# A nanobody against the helical face of FlaF

This site on the Magnetospirillum flagellar protein FlaF mixes acidic and nonpolar side chains on a mostly helical surface. The chemical problem for a binder is to cover the nonpolar groups without leaving the neighbouring carboxylates stripped of water and short of partners. All structures and binding outcomes here are computed estimates, and none has been measured.

Target sequence: MRQPASPYGAYERMQATGLKGRAGEAMAFVRAANALEAACRAPVSRAILDNALKRNQKLWTLVQIEVTAPDHPLPAPIRANLLDLSRFVDHQTIKALSSGRPDDARCLIEIDREIAAGLMA

Starting nanobody (VHH): QWQLVESGGGLVQAGGSLRLSCTASGFTFRLYAMGWYRQTAGNEREWVAFISNVGRTNYADSVKGRFTISRDNAKNTVYLQMNSLKPEDTAVYYCAAQRPGRPLSSWGQGTPVTVSS

Predicted starting complex, target first:
């Protein structure tokens, strides 16, 4: 008897690994993270930072659309995680665009790199 | 290195309460969803509770209404308030974190909870 009914802990006998095995999709997140990181290096250009933020926002909007599709193949807990992250990215992007401060954008670099690492695993 | 350290377990009478804590280090805590698992000897780990990085919560049916998960991002800490404890809540409780796009995972030593009848 091993099958706990957990929406966030286990994916039955399939043992879903989330984004693992989708390495071809990782480059979009790597490029977005690198653009944000470059935009955060001194001297900071407001225009370059704003552009990197907006391009990252477009990437995450596509993620949000994909994971809300009714027949998306990812397990429900992984889709919920990505949706929560997309909403966080939206709010944090608005904050960084308003402030123009690199410190408000740095967490987006970390999130993108975590997603890319998961896709390459 | 990423670390999760659970505390607050102990021996308690049925009907009693305990508050578990989990302090995280080595990662930017506020960006990650957190949760709790529990395990009895010889059994698989059972998911207990979840809180997202933005505060959305979910609970296993067996604990709904009795347990409350919360987080304090300033202290890098997630909590599990356990009320109306039953002998079947006896287990080792593990803190867990969810890396983006990955399953919720635990790797701490756990904190044992014993509920006597």
């Amino acid at each position: 008897m091993r099958q706990p009914a957990s929406p966030y802990g286990a994916y039955e006998r399939m043992q879903a690994t989330g984004l693992k095995g989708r390495a071809g999709e990782a480059m979009a997140f790597v490029r977005a993270a690198n653009a944000l990181e470059a935009a955060c290096r001194a001297p900071v250009s407001r225009a370059i930072l704003d552009n990197a933020l907006k391009r990252n926002q477009k990437l995450w909007t596509l993620v949000q659309i994909e994971v809300t599709a009714p027949d998306h193949p990812l397990p429900a807990p992984i889709r919920a995680n990505l949706l929560d992250l997309s909403r966080f990215v939206d709010h944090q992007t608005i904050k960084a665009l308003s402030s123009g401060r690199p410190d408000d954008a740095r967490c987006l670099i970390e999130i993108d790199r975590e997603i890319a690492a998961g896709l390459m695993a | 290195q990423w670390q999760l350290v659970e505390s607050g377990g102990g021996l308690v009478q049925a009907g009693g309460s305990l508050r578990l804590s989990c302090t995280a280090s080595g990662f930017t805590f506020r960006l990650y969803a957190m949760g709790w698992y529990r395990q009895t000897a010889g059994n698989e780990r059972e998911w207990v509770a979840f809180i997202s990085n933005v505060g959305r919560t979910n609970y296993a049916d067996s604990v709904k209404g009795r347990f409350t998960i919360s987080r304090d991002n300033a202290k890098n800490t997630v909590y599990l308030q356990m009320n109306s404890l039953k002998p079947e809540d006896t287990a080792v409780y593990y803190c867990a974190a969810q890396r983006p796009g990955r399953p919720l995972s635990s790797w701490g030593q756990g904190t044992p909870v014993t509920v006597s009848s």

Numbering is sequential along each chain and follows no antibody scheme. In the starting model, the binder's CDR1 lies against target F88 and E110, CDR2 around target D84, and CDR3 between target N81 and E114. Binder framework residue W47 rests on target S6, P7 and Y8. Each variant makes one edit to the best design so far.

## CDR1 and CDR3 along the target's C-terminal helix

Y32T replaces a CDR1 tyrosine that hydrogen-bonds to target E110 and lies against E114. With Y32T, the binder is predicted to grip the target worse. The threonine makes no consistent contact, and binder L31 and P100 lose touch with target C107 and I115, respectively. Threonine also has a hydroxyl, but probably cannot carry it far enough to reach E110. Y32 stays.

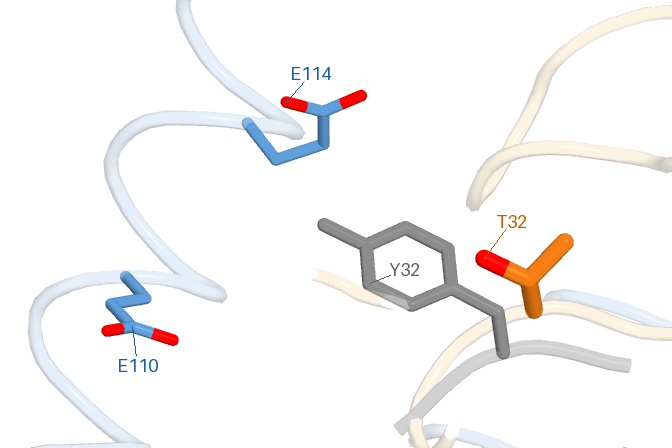
Y32T beside target E110 and E114, with the old side chain in gray, the new one in orange and target residues in blue. The close-ups each come from a single predicted structure, whose polar contacts are dashed; the description keeps to bonds found in a majority of the models.

G101L adds a side chain in CDR3, where glycine makes backbone hydrogen bonds to target L19 and N81. The modelled complex bearing G101L is likely tighter than the starting one. The leucine nestles against target M14, I115, G118 and L119, and its backbone hydrogen-bonds to Y11. The pose also shifts, bringing binder F50 against target N81 and binder R56 to target A80 and N81. Burial of nonpolar surface is a plausible source of the gain, though the shift may contribute. G101L is carried forward.

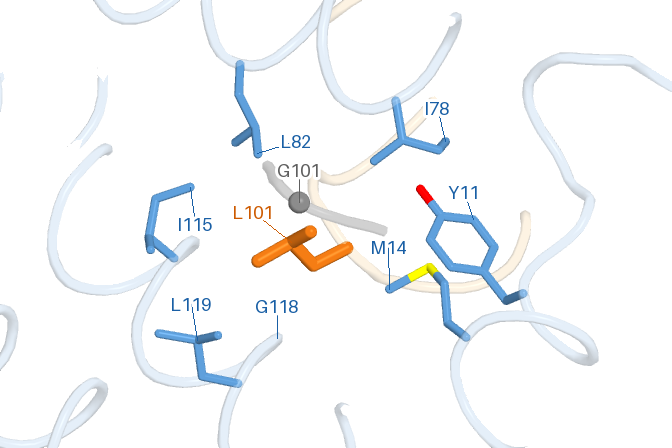
G101L with target Y11, M14, I78, L82, I115, G118 and L119.

R99G removes the CDR3 arginine that forms a salt bridge with target E114. The computed verdict on binding is that it worsens greatly. The binder can no longer be placed on the target with confidence, so there are no new contacts to read. Loss of the charge pair is a likely cause, perhaps compounded by a more flexible loop. The edit is dropped.

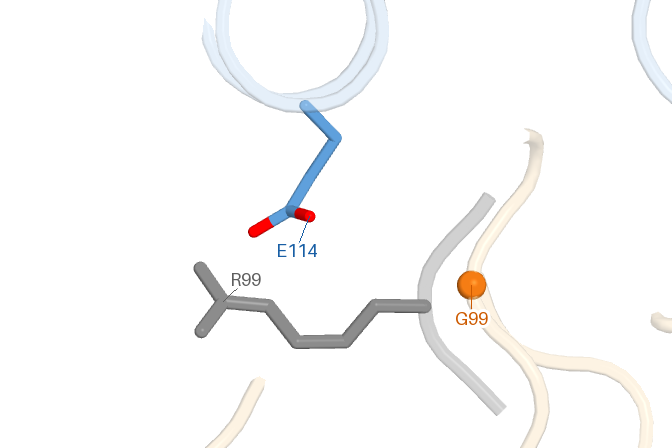
R99G with target E114.

R99H puts histidine in place of the same partner of target E114. With the G101L design as the baseline, it sharply lowers predicted affinity. Again, no reliable bound arrangement emerges. Histidine is shorter than arginine and mostly uncharged at neutral pH, which suggests that the position needs reach, positive charge or both. R99 stays.

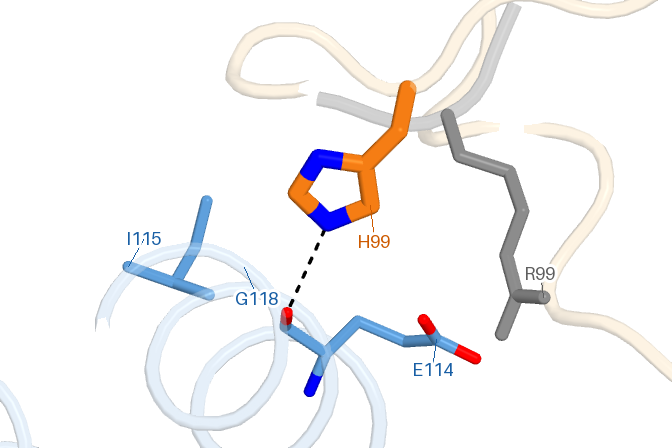
R99H with target E114, I115 and G118.

## CDR2 and the tip of CDR3

R56G removes a CDR2 side chain that lies against target A80 and D84, hydrogen-bonds to N81 and forms a salt bridge with D84. With R56G, the binder is expected to hold the target less well. Glycine only grazes D84, so the missing charge pair and packing probably account for the loss. R56 is retained.

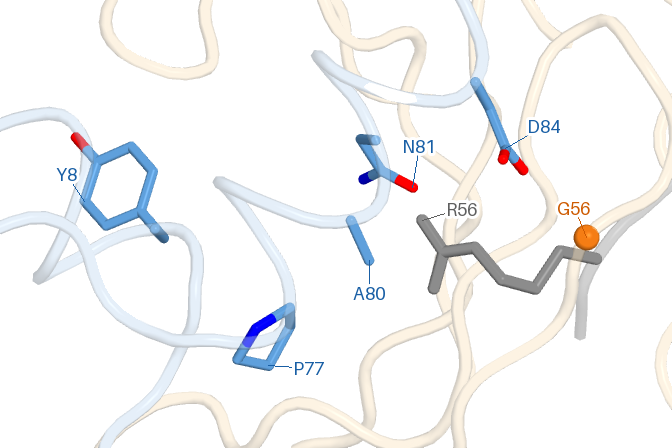
R56G with target Y8, P77, A80, N81 and D84.

L101I moves the branch point of the CDR3 side chain that contacts target M14, I115, G118 and L119. The predicted complex is likely looser than with the best design so far. Isoleucine keeps I115, G118 and L119 and reaches I78 and L82, but gives up M14 and the backbone hydrogen bond to Y11. Among other adjustments, binder Y32 gains a hydrogen bond to target E114, while binder R56 loses its bond to target N81. Branching next to the backbone may seat the loop less well, despite similar hydrophobicity. Leucine stays.

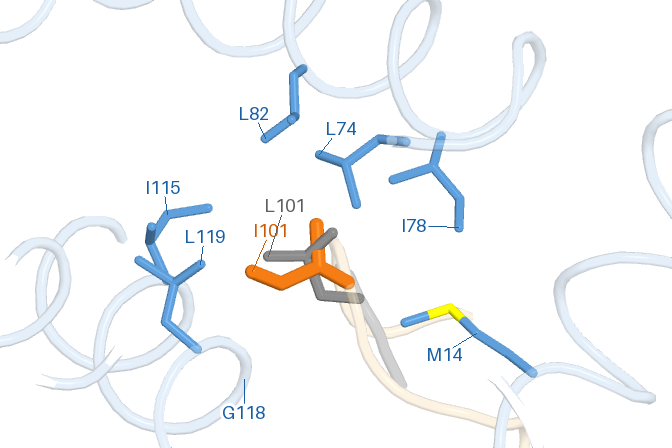
L101I with target M14, L74, I78, L82, I115, G118 and L119.

F50W enlarges the CDR2 ring that sits against target Y8 and N81. The verdict from the model is weaker binding. Tryptophan still rests on Y8 and adds a hydrogen bond to it, but leaves N81. Elsewhere, binder R56 gains a bond to the backbone of target A80, and binder P100 parts from target L85. The larger ring may disturb packing by more than the new bonds repay. F50 is kept.

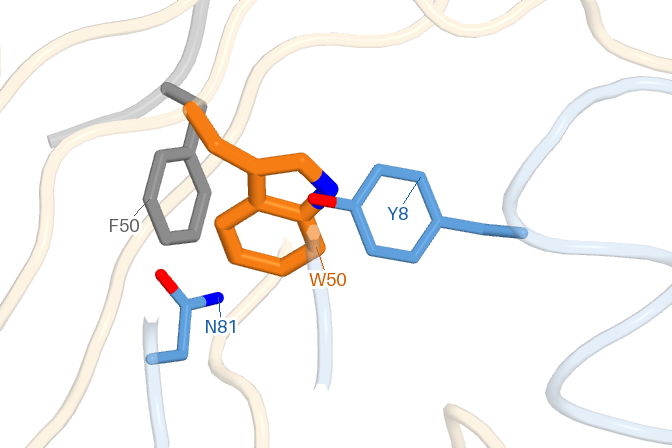
F50W with target Y8 and N81.

S52Y replaces a small CDR2 residue that fits against target D84 and hydrogen-bonds to it. Relative to the best design so far, S52Y greatly lowers computed affinity. Tyrosine touches target N81 and D84 without making that bond. Binder F50 and R56 lose their contacts with N81, although R56 gains a bond to the backbone of target A80. The ring probably crowds its neighbours and carries the hydroxyl too far out to pair with D84. The edit is discarded.

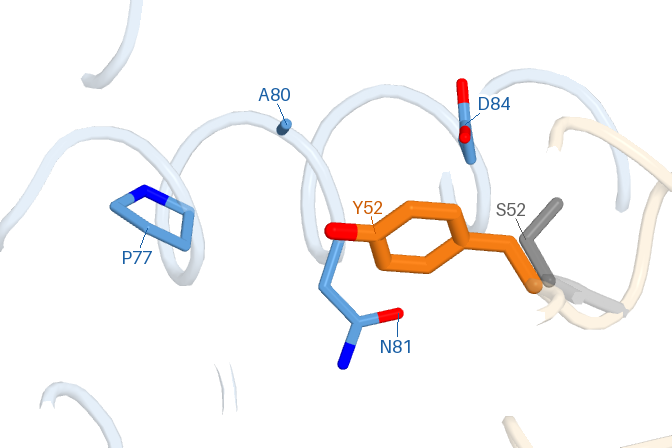
S52Y with target P77, A80, N81 and D84.

P103L changes a CDR3 proline that only brushes target Y11. With P103L, the binder's predicted grip is far worse. Yet leucine contacts target E12, the backbones of binder residues 102 and 103 hydrogen-bond to target Q15, and binder L101 reaches target L19. These contacts do not explain the result. One possibility is that proline's restricted backbone holds CDR3 in a shape suited to the site. P103 stays.

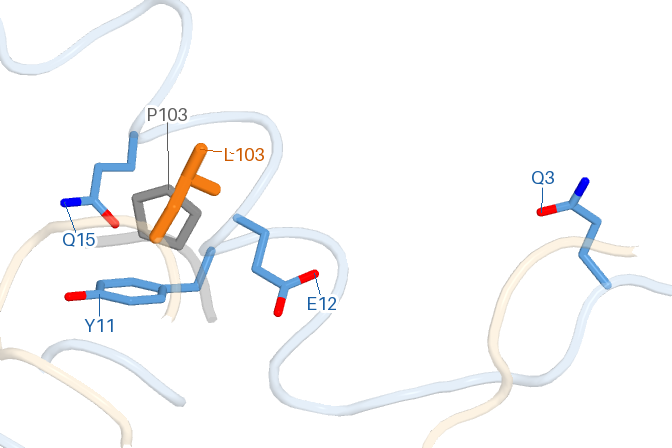
P103L with target Q3, Y11, E12 and Q15.

N53L replaces a CDR2 asparagine in glancing contact with target D84, L85 and F88. The modelled complex bearing N53L is likely tighter than with G101L alone. Leucine settles against those same residues, while binder F50 and R56 let go of target N81. A nonpolar side chain probably suits L85 and F88 better than an amide, which is costly to take out of water. The best design so far becomes N53L/G101L.

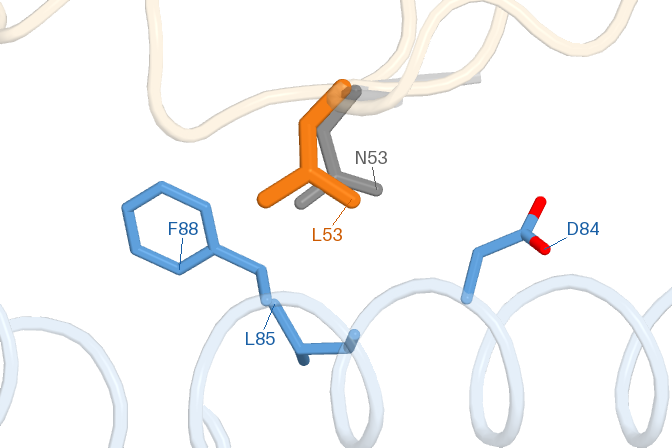
N53L with target D84, L85 and F88.

S52K puts lysine where serine hydrogen-bonds to target D84. The predicted verdict is much weaker binding. Lysine does form a salt bridge with D84, but binder L53 loses its packing against target D84 and L85, and binder W47 leaves target Y8. Together with S52Y, this suggests that there is little room at position 52, even for a complementary charge. Serine is retained.

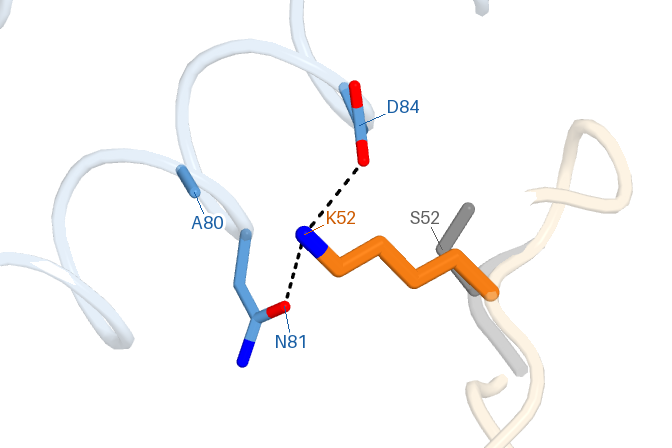
S52K with target A80, N81 and D84.

## The surface around target E110 and E114

L31W enlarges a CDR1 leucine lodged among target F88, C107, E110 and I111. Against the N53L/G101L baseline, it steeply lowers expected affinity. The model offers no trustworthy placement for this variant. The indole is probably too large for the space that leucine occupies, and L31 stays.

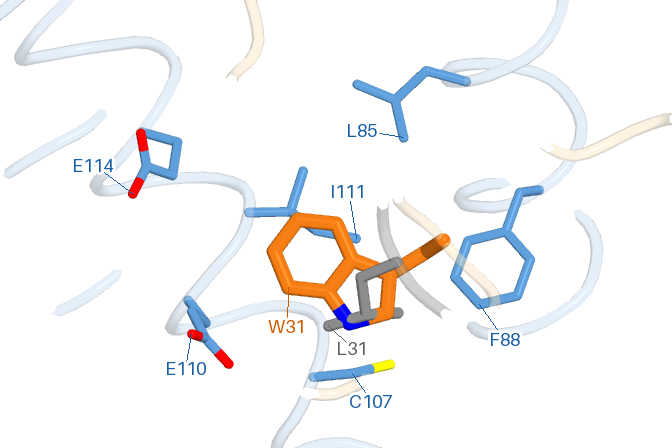
L31W with target L85, F88, C107, E110, I111 and E114.

R99H is now made on the N53L/G101L design, where arginine still pairs with target E114. With this edit, the binder is predicted to grip far worse. Its position on the target is again uncertain, so the added packing in CDR2 apparently cannot make up for the missing arginine. The edit is dropped.

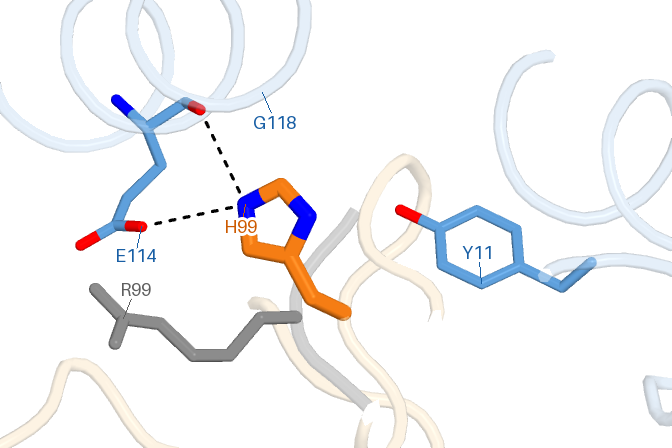
R99H with target Y11, E114 and G118.

Y32H substitutes a smaller ring for the tyrosine that bonds to target E110 and leans on E114. The computed complex is likely much looser than with the best design so far. Histidine makes only faint contact with E110. Like threonine, it seems too short to reproduce tyrosine's interactions, although the contacts do not explain why the penalty is so large. Y32 is kept.

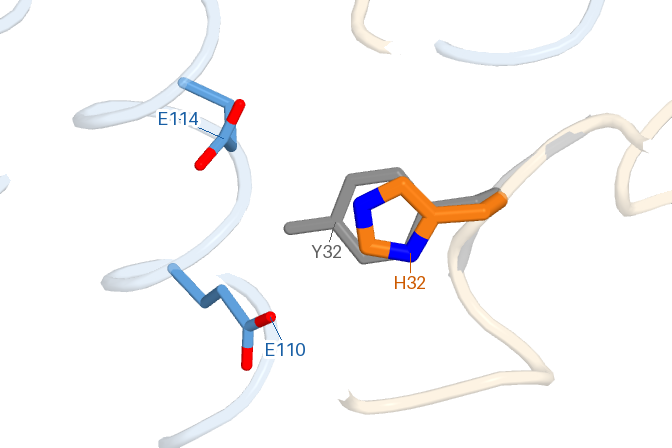
Y32H with target E110 and E114.

Y32W puts a larger ring at the same position beside target E110 and E114. The modelled verdict is that binding worsens. Tryptophan covers target E110, I111 and E114 but makes no hydrogen bond to E110. Contacts also rearrange farther away: binder W47 and F50 leave target Y8 as binder L104 meets it, and binder V54 leaves target F88. Every replacement tried for Y32 loses the bond to E110, which points to the placement of tyrosine's hydroxyl as important. Tyrosine stays.

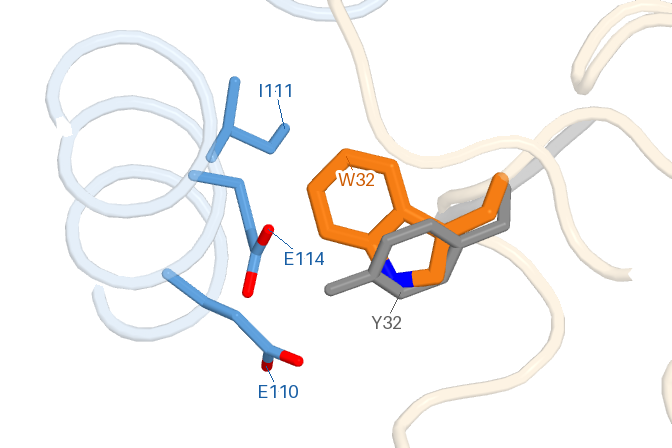
Y32W with target E110, I111 and E114.

R102Q neutralizes a CDR3 arginine that forms a salt bridge with target E114, hydrogen-bonds to its backbone and lies over A117 and G118. Compared with the best design so far, R102Q keeps predicted affinity near baseline. Glutamine retains only the G118 contact, while binder F50 regains target N81 and binder L104 and W107 reach target P4. These gains may offset the loss, or the salt bridge may be dispensable while binder R99 still pairs with E114. The edit is not carried forward.

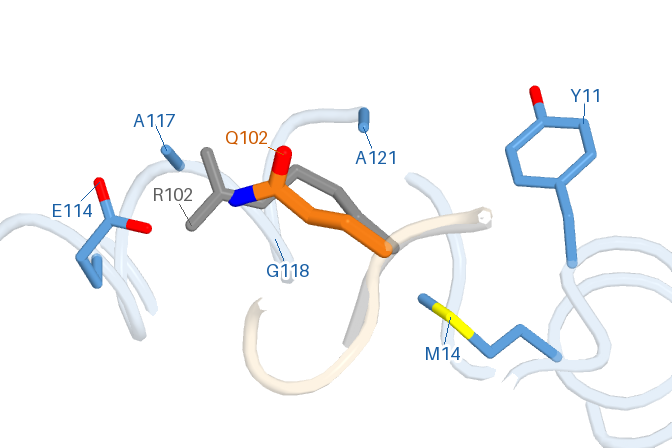
R102Q with target Y11, M14, E114, A117, G118 and A121.

## The whole interface

The best design overall is N53L/G101L, which is predicted to bind far better than the starting nanobody.

Final sequence: QWQLVESGGGLVQAGGSLRLSCTASGFTFRLYAMGWYRQTAGNEREWVAFISLVGRTNYADSVKGRFTISRDNAKNTVYLQMNSLKPEDTAVYYCAAQRPLRPLSSWGQGTPVTVSS

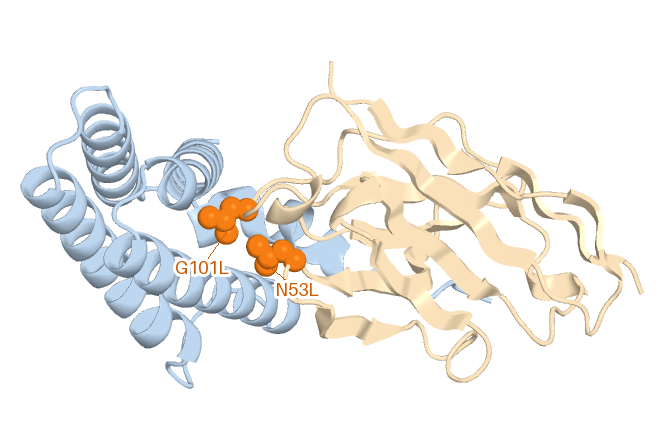
The final complex, with the target in pale blue, the binder in pale orange and the N53L/G101L side chains as orange spheres.

The predictions favor a binder that covers FlaF's nonpolar patches with medium-sized aliphatic side chains. Binder L31 and L53 sit around target F88, and binder L101 lies against target L19, G118 and L119 in the final model. Shape appears to matter as well as hydrophobicity, since leucine does better than isoleucine at 101 and far better than tryptophan at 31.

They also favor specific partners for the target's carboxylates: binder R99 for target E114, binder Y32 for target E110, and the small S52 together with R56 for target D84. Proline is preferred to leucine at binder position 103, possibly for loop shape, whereas position 102 tolerates glutamine.

The changes to avoid, on these predictions, are shortening binder R99 or R56, giving up the hydrogen bond from Y32, and adding bulk at 31, 50 or 52. A new hydrogen bond or salt bridge is no assurance of better predicted binding when the packing around it suffers.